# Mutational trials of a minibinder against a DUF971 domain-containing protein

The target was a DUF971 domain-containing protein from Pseudomonadota, or possibly one domain of that protein. Its binding site consisted mostly of β-strands, with a few loop residues, and presented aromatic, polar and charged side chains.

Target sequence: MENSSQVGRWSFRFDPDLTDKLYENTPLPNCDCTDCKNFSAAVDQAFSPPFAFLLRRLGIDKSKPAELCHYGTTGEPMPTNGWFHFVGHLDSGRDAWHQTGENTHFLDPEPFPGIRSIGFTTRLALVPDQFLAHPLVQLEFETVVPWVIPVPLA

Starting 64-residue minibinder: MKKYTYDVIVKTDDGIVEPSEELLIKISKEIERIIKEIEDLENVDIRMKAGDKDIYIRIEEIKD

Modelled complex:
């Protein structure tokens, strides 16, 4: 694995060509709720240019997060957490997820330009089947997604 | 004394579900424990598992 990088406290190796190939074979998220529809329409605005560049450098398709958690009000700027997977190894830097109970973890992220925060972890969740054969790192993000689609009237 | 709000999302394989009263009590106890453990917290993201449920929690400090 020839590519290496350091972002915040984390140093890692990665394979962007393989990651890109895996994303080509990954379907778009099939969540049909209004907040996820807004995310899909707003993806070019949801991620700052530095974060979008990081995703592209890692081989990640920014339209295909493994999960989105929306913590706001439909029709307003939406605080959203989520994550992506990429092929790689986390070589150093304390894992972004800290275990605090048998089944409980909390996130210790770092600020990132133009979004609230990021974090790297090997505590993988919701790994698509096509990724399972590979060493993986999970990139966590926190951003505020602008509201760009019409708001459904009650 | 600091004040906090919580946003909770409970997911199963079939989507978002409303948690039972018993699950809410368990979640509240975990939130209180974590708030005491983490000093100077403005916000924190928490992930819990309970049986077949994935629980996503965002805790935010209320500023006066």
């Amino acid at each position: 694995m020839e590519n290496s990088s350091q972002v915040g406290r984390w140093s890692f190796r990665f394979d962007p060509d393989l990651t890109d190939k895996l994303y080509e074979n990954t379907p778009l998220p099939n969540c049909d709720c209004t907040d996820c529809k807004n995310f899909s329409a707003a993806v070019d605005q949801a991620f700052s240019p530095p974060f979008a560049f990081l995703l592209r450098r890692l081989g990640i398709d920014k339209s295909k997060p493994a999960e989105l958690c929306h913590y706001g009000t439909t029709g307003e700027p939406m605080p959203t957490n989520g994550w992506f997977h990429f092929v790689g190894h986390l070589d150093s830097g304390r894992d972004a997820w800290h275990q605090t109970g048998e089944n409980t973890h909390f996130l210790d992220p770092e600020p990132f330009p133009g979004i609230r925060s990021i974090g790297f972890t090997t505590r993988l969740a919701l790994v698509p089947d096509q990724f399972l054969a590979h060493p993986l790192v999970q990139l966590e993000f926190e951003t505020v997604v602008p509201w760009v689609i019409p708001v459904p009237l009650a | 004394m600091k004040k906090y709000t919580y946003d909770v999302i409970v997911k199963t394989d079939d989507g978002i579900v409303e948690p039972s009263e018993e699950l809410l009590i368990k979640i509240s106890k975990e939130i209180e424990r974590i708030i005491k453990e983490i000093e100077d917290l403005e916000n924190v993201d928490i992930r819990m598992k309970a049986g077949d449920k994935d629980i996503y929690i965002r805790i935010e400090e209320i500023k006066d």

All structures and binding outcomes were computational estimates, and none was measured. Each trial mutated the baseline, meaning the best design so far, and was compared with it.

## Trial 1. D7I

D7I was assessed, and the binder was predicted to underperform the baseline. D7, in the binder's first strand, had only grazed target Y71. Isoleucine could in principle suit an aromatic neighbor, but the variant had no reliable pose, and the contacts did not explain the decline.

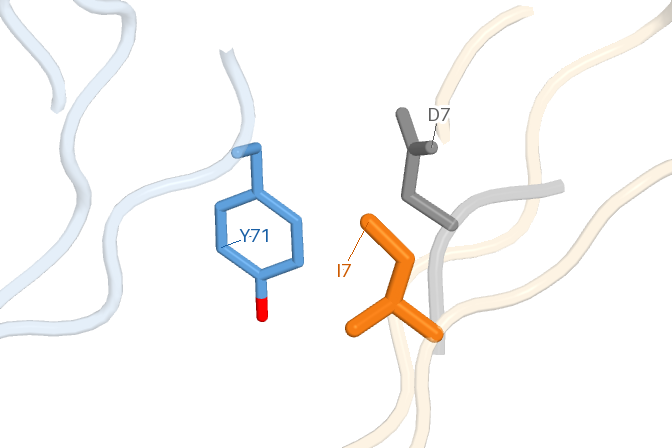
D7I beside target Y71, with the old side chain in gray, the new one in orange and target residues in blue. Here and below, any dashes link polar atoms that lie close in one sampled model; the discussion ignores those that don't recur across predictions.

## Trial 2. K11W/E37P

K11W/E37P tended to worsen predicted binding. K11, in the first strand, had formed a salt bridge with target E67 and a hydrogen bond to the target's L68 backbone, while helical E37 had hydrogen-bonded to target T100. Tryptophan removed the charge and proline may have distorted the helix, but no dependable pose emerged and their effects could not be separated.

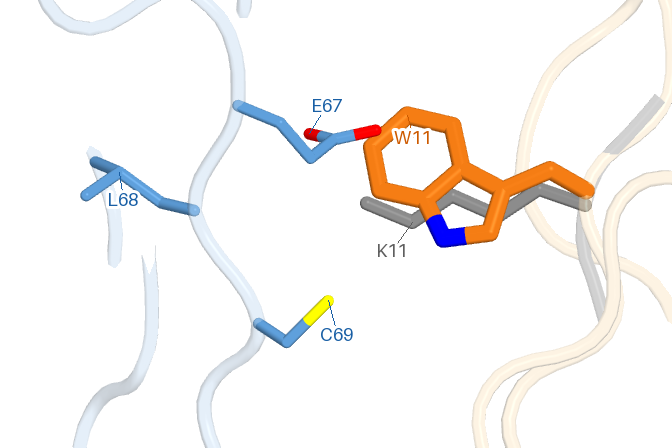
K11W overlaid on the baseline pose, with target E67, L68 and C69.

## Trial 3. I34H/R47Q/Y56R

I34H/R47Q/Y56R was likely detrimental to binding, by the prediction. Helical I34 had rested on target T100, and Y56, in the third strand, on target C69 and W83. R47, in the second strand, had lain against target W83 and W97 and formed a salt bridge with E140. The replacements probably sacrificed both packing and charge pairing, although the variant's placement was uncertain.

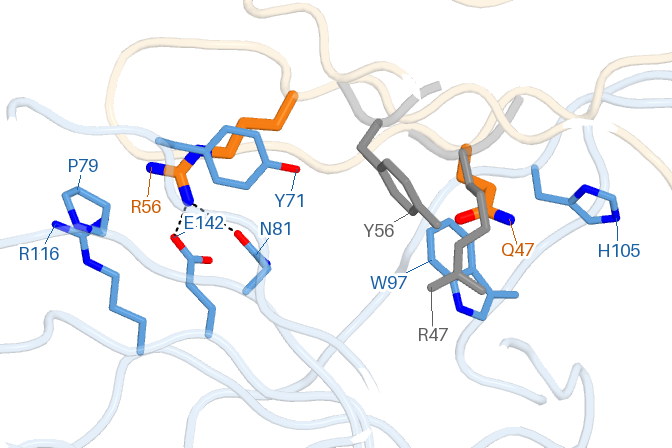
R47Q and Y56R amid target residues including Y71, W97, H105 and E142.

## Trial 4. I57M/E60Q

With I57M/E60Q, the binder was expected to perform worse than the baseline. Both positions lay in the third strand, where I57 had brushed target Y71 and E60 had made no persistent contact. The variant could not be placed confidently, and such marginal contacts offered no explanation.

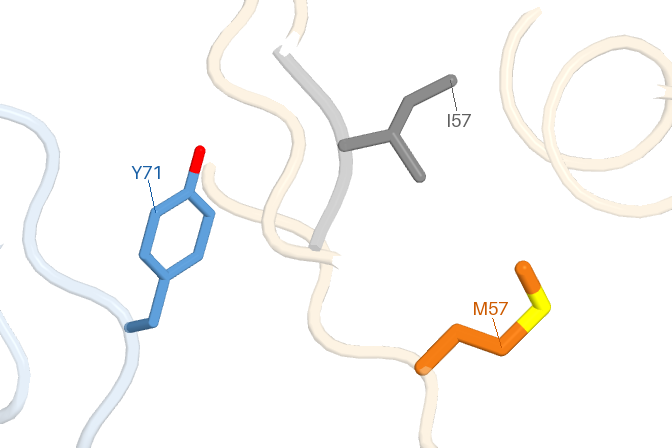
I57M overlaid on the baseline pose, near target Y71.

## Trial 5. V8I

V8I tended to leave predicted binding unchanged and was not retained. V8, in the first strand, had made no stable target contact. In a shifted pose, I8 packed against target T104 and F106 and formed backbone hydrogen bonds with H105 and L107, previously partners of the binder's second strand. Binder K11 and E18 also approached like charges, target R116 and D108 respectively, which may have offset any gain.

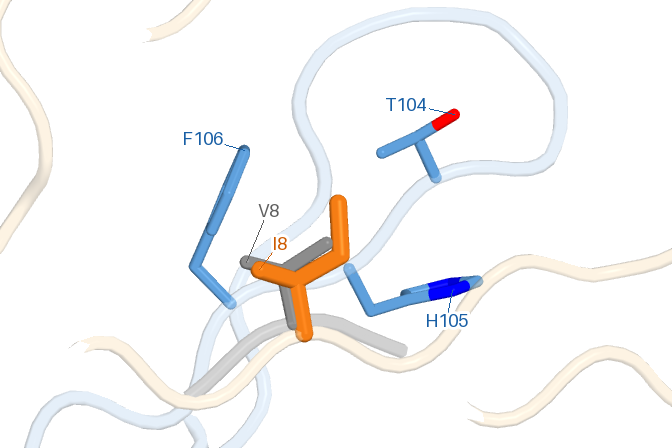
V8I with the old binder overlaid on the new pose, beside target T104, H105 and F106.

## Trial 6. K49H

K49H was predicted to be detrimental relative to the baseline. K49, in the second strand, had formed a backbone hydrogen bond with target N103. Histidine could in principle keep that bond, so the contacts did not account for the decline or the lack of a reliable pose.

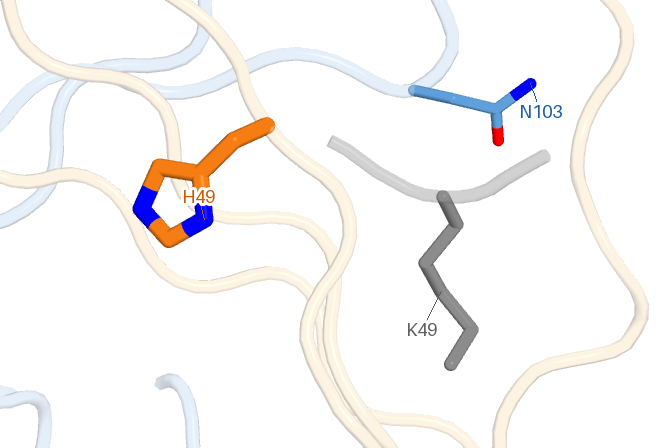
K49H overlaid on the baseline pose, beside target N103.

## Trial 7. K11E

Assessment of K11E gave a binder predicted to fall below the baseline. Lysine had packed and paired with target E67 and donated a hydrogen bond to the target's L68 backbone. Glutamate would be expected to repel E67 and could not donate that bond. No credible pose was obtained, but the result suggested that this position needed a positive side chain.

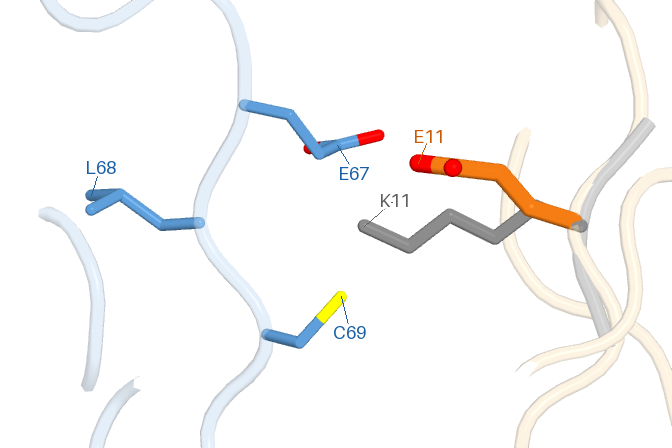
K11E overlaid on the baseline pose, with target E67, L68 and C69.

## Trial 8. I38E

I38E tended to weaken modelled binding. I38, in a loop after the binder's first helix, had packed against target F106. The variant's pose was unresolved, but a carboxylate was probably a poor substitute for a hydrocarbon side chain beside that ring.

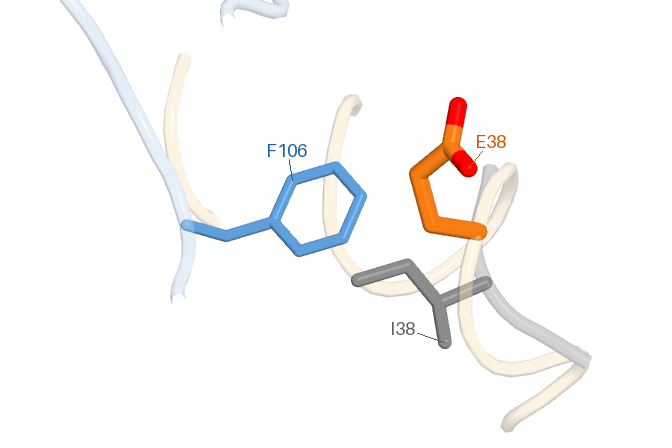
I38E overlaid on the baseline pose, beside target F106.

## Trial 9. S20D/L41F/D45H

S20D/L41F/D45H was predicted to benefit binding and became the baseline. Loop positions 20 and 41 made no lasting target contact before or after. D45, in the second strand, had hydrogen-bonded to target N81 but sat near the like charge of target E142. H45 instead hydrogen-bonded to E142, packed against it and target Y71, N81 and L107, and kept the backbone bond to L107. Binder R58 also gained packing on target P79. Relief of repulsion was a plausible cause, though no mutation was isolated.

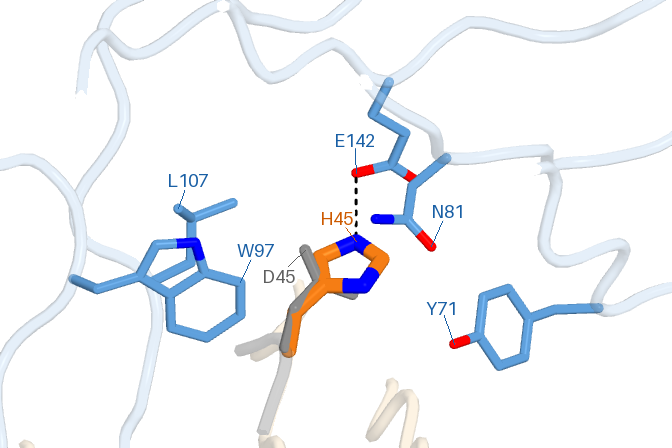
D45H with target Y71, N81, W97, L107 and E142.

## Trial 10. I9S/R33S/I46V

The I9S/R33S/I46V binder was predicted to underperform the baseline. I9, in the first strand, had packed against target C69 and Y71, and helical R33 had hydrogen-bonded to target T100. I46, in the second strand, had only skimmed target T104, H105 and F106. All the replacements were smaller and may have fallen short of these partners, but no trustworthy pose confirmed this.

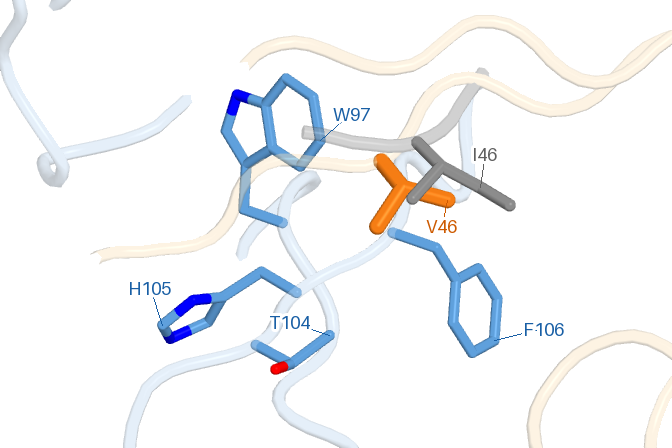
I46V near target W97, T104, H105 and F106.

## Trial 11. I38H/I46Y/K49M

I38H/I46Y/K49M tended to worsen predicted binding greatly, leaving no reliable pose. Histidine was more polar than the isoleucine that had covered target F106, and tyrosine added bulk where I46 had just reached target T104, H105 and F106. Methionine removed a charge at the position whose backbone had paired with target N103. Any of these could have contributed.

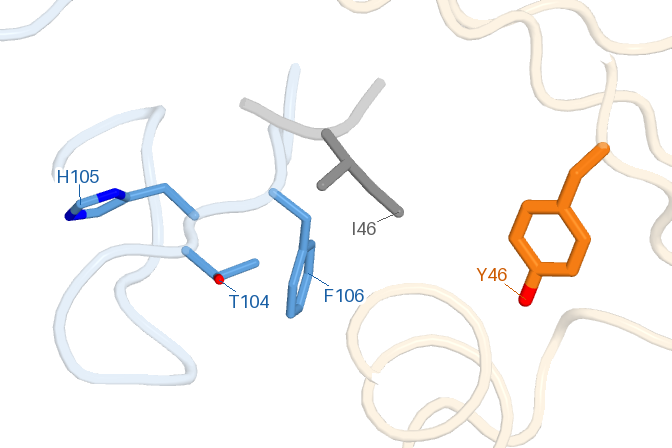
I46Y overlaid on the baseline pose, near target T104, H105 and F106.

## Trial 12. I57K

I57K was likely highly detrimental to binding, according to the model. I57 had made only glancing contact with target Y71, too little to explain the drop or the uncertain pose. Isoleucine may instead have supported the binder's own fold, an inference consistent with the decline under I57M/E60Q.

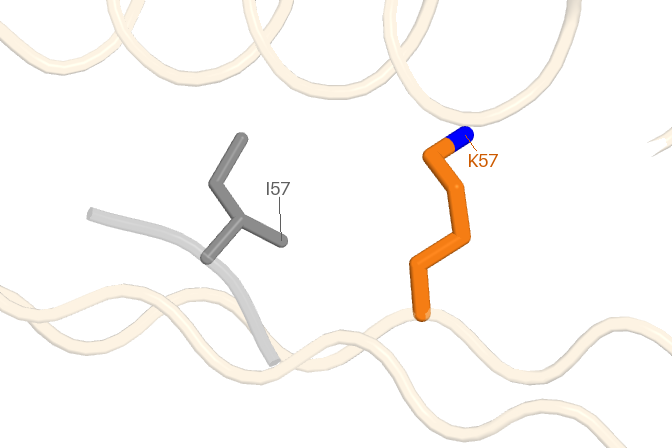
I57K overlaid on the baseline pose, with no target residue close enough to draw.

## Trial 13. D7I/H45N

D7I/H45N was assessed, and the binder was predicted to outperform the baseline, which it replaced. D7 had by now packed against target Y71, and I7 did likewise. N45 kept its packing and backbone bond with target L107 but lost histidine's other contacts. Binder V44 gained packing on target F106, while binder R58 left target P79. These exchanges did not clearly explain the gain. Because D7I alone had fared worse in trial 1, either its effect depended on the background or H45N outweighed it.

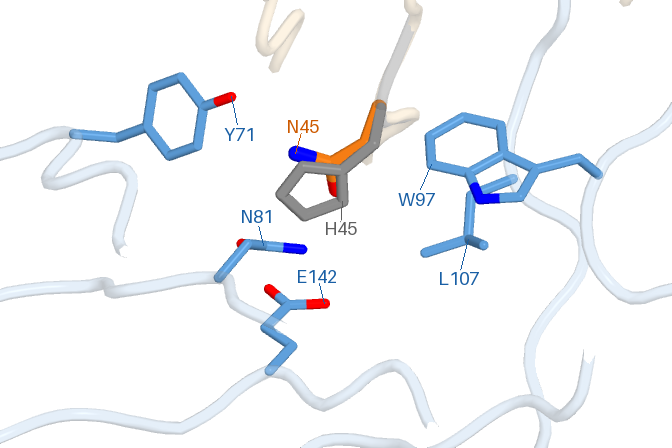
H45N with target Y71, N81, W97, L107 and E142.

## Trial 14. E30D/N45L/R47D

E30D/N45L/R47D tended to worsen computed binding sharply, and the variant could not be positioned reliably. Helical E30 had hydrogen-bonded to target T104, which the shorter aspartate might not reach. Leucine removed the amide of N45, beside target L107. R47D reversed the charge that had paired with target E140, making it a plausible but unproven main cause.

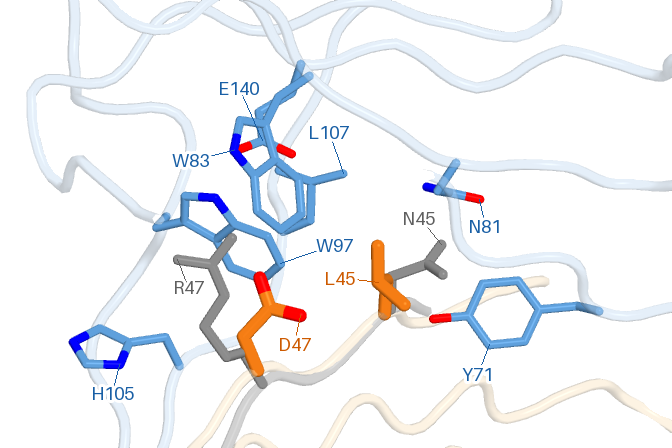
N45L and R47D overlaid on the baseline pose, with target residues including N81, W97, L107 and E140.

## Trial 15. N43V

N43V was predicted to be beneficial and was carried forward. Both side chains, in the second strand, made only slight contact with target E142, and binder N45 lost its packing on target L107. The contacts thus did not explain the gain, although valine's preference for β-strands may have steadied this segment.

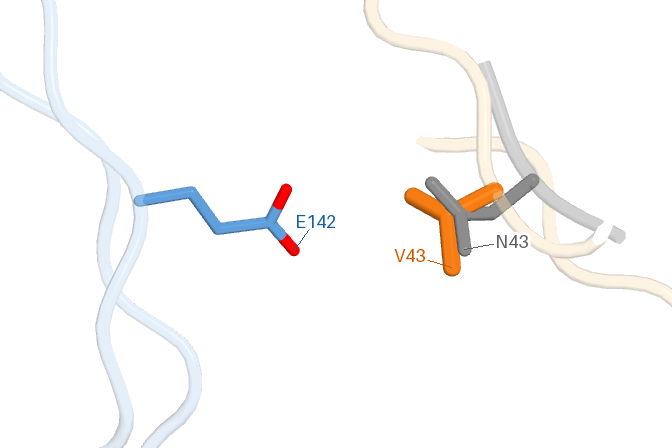
N43V near target E142.

## Trial 16. V8P

With V8P, the binder was expected to surpass the baseline, and the mutation was kept. Neither valine nor proline contacted the target consistently. Elsewhere, binder E42 gained a salt bridge with target R116, N45 regained packing on target L107, and I34 replaced V44 against target F106. Since proline lacks a backbone NH, it may have discouraged the alternative strand pairing seen with V8I.

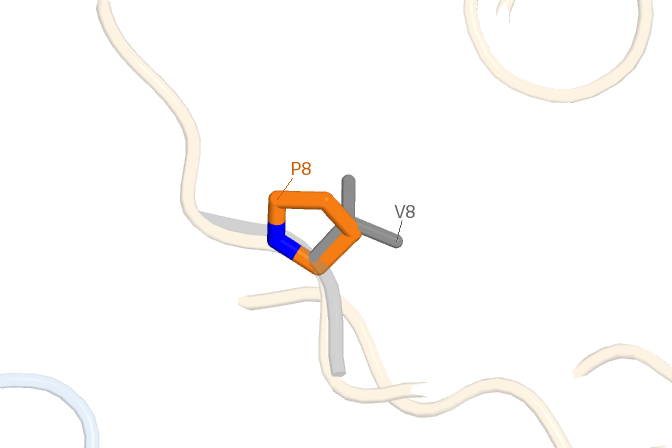
V8P, with no target residue close enough to draw.

## Trial 17. K11N/E37N/R58M

K11N/E37N/R58M tended to reduce predicted binding severely, with no dependable pose. K11N removed the charge facing target E67. E37N shortened a side chain that had hydrogen-bonded to target H98 and T100 and packed on F106. R58, in the third strand, had lain against target Y71 and P79. Methionine would have relieved its repulsion with target R116, but any such benefit was apparently outweighed.

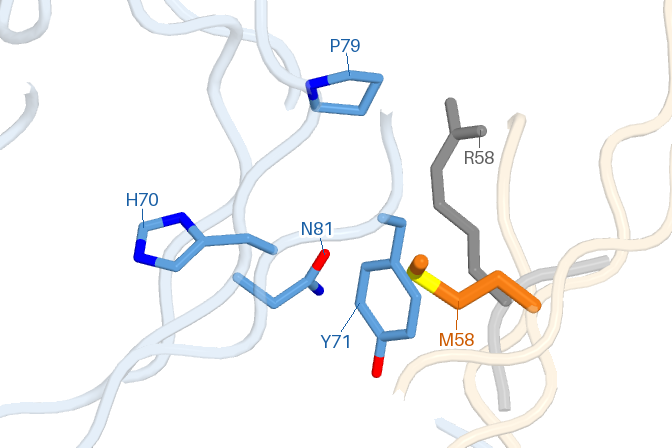
R58M overlaid on the baseline pose, with target H70, Y71, P79 and N81.

## Trial 18. Y56V

Y56V was predicted to be strongly detrimental. Tyrosine had packed against target C69 and W83, whereas valine only grazed C69 and Y71. Binder K11 also lost its bond to the target's L68 backbone, and binder E42 and V43 lost contact with target R116. The aromatic ring therefore appeared to fill space that helped seat the wider interface.

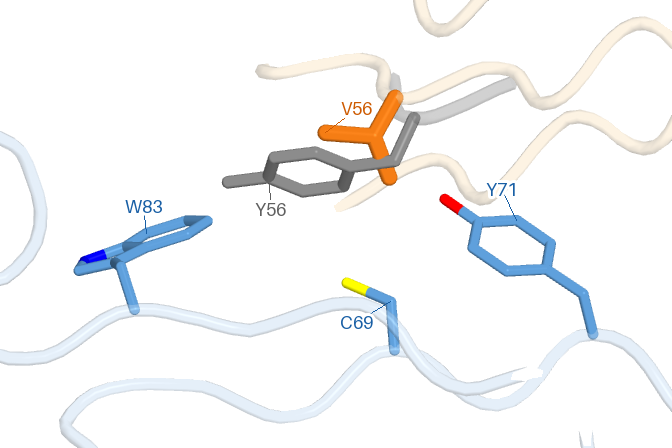
Y56V with target C69, Y71 and W83.

## Trial 19. R47Q

Assessed alone, R47Q gave a binder predicted to fall far below the baseline. Arginine had packed against target W83 and W97, formed a salt bridge with E140 and paired through its backbone with H105. No reliable pose was found for the shorter, neutral glutamine. Together with trials 3 and 14, this suggested a need for arginine's reach and positive charge.

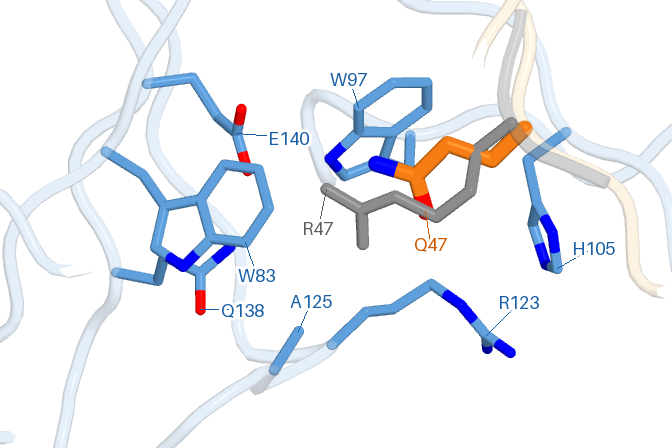
R47Q overlaid on the baseline pose, with target residues including W83, W97, H105 and E140.

## Final design and target preferences

The best design, from trial 16, carried D7I/V8P/S20D/L41F/N43V/D45N. It was predicted to bind far better than the starting design, with a confidently modelled interface.

Final sequence: MKKYTYIPIVKTDDGIVEPDEELLIKISKEIERIIKEIEDFEVVNIRMKAGDKDIYIRIEEIKD

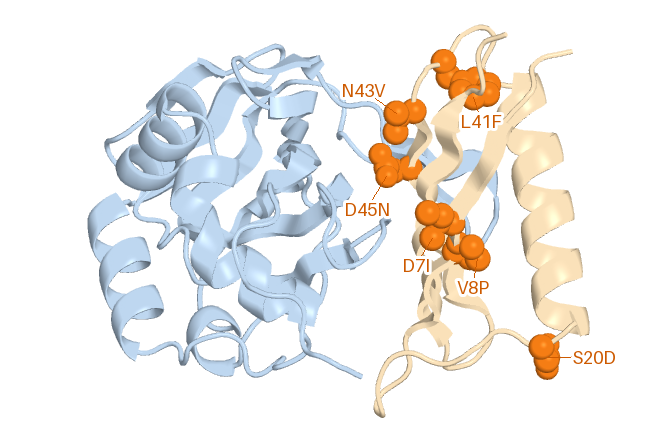
The final complex, with the target in pale blue, the binder in pale orange and side chains differing from the start as orange spheres.

The predictions favored a binder whose second strand paired, through the backbone at positions 45, 47 and 49, with target L107, H105 and N103. Single mutations pointed to four key binder side chains: arginine at 47 for target W83, W97 and E140; a large aromatic at 56 for target C69 and W83; lysine at 11 for target E67; and a hydrophobic residue at 38 for target F106.

Less directly, they favored a neutral polar residue at binder position 45, where the final asparagine hydrogen-bonded to target N81 and E142. Binder I7, I9 and R58 covered target Y71, while binder E30, R33 and E37 supplied hydrogen bonds to target H98, T100 and T104. Proline at 8, valine at 43 and isoleucine at 57 were also preferred, despite little direct contact.

The predictions disfavored binder acids facing target E67 or F106, and probably E140 or E142. They also argued against losing the arginine at 47, shrinking the ring at 56, putting histidine at 49 or placing lysine at 57.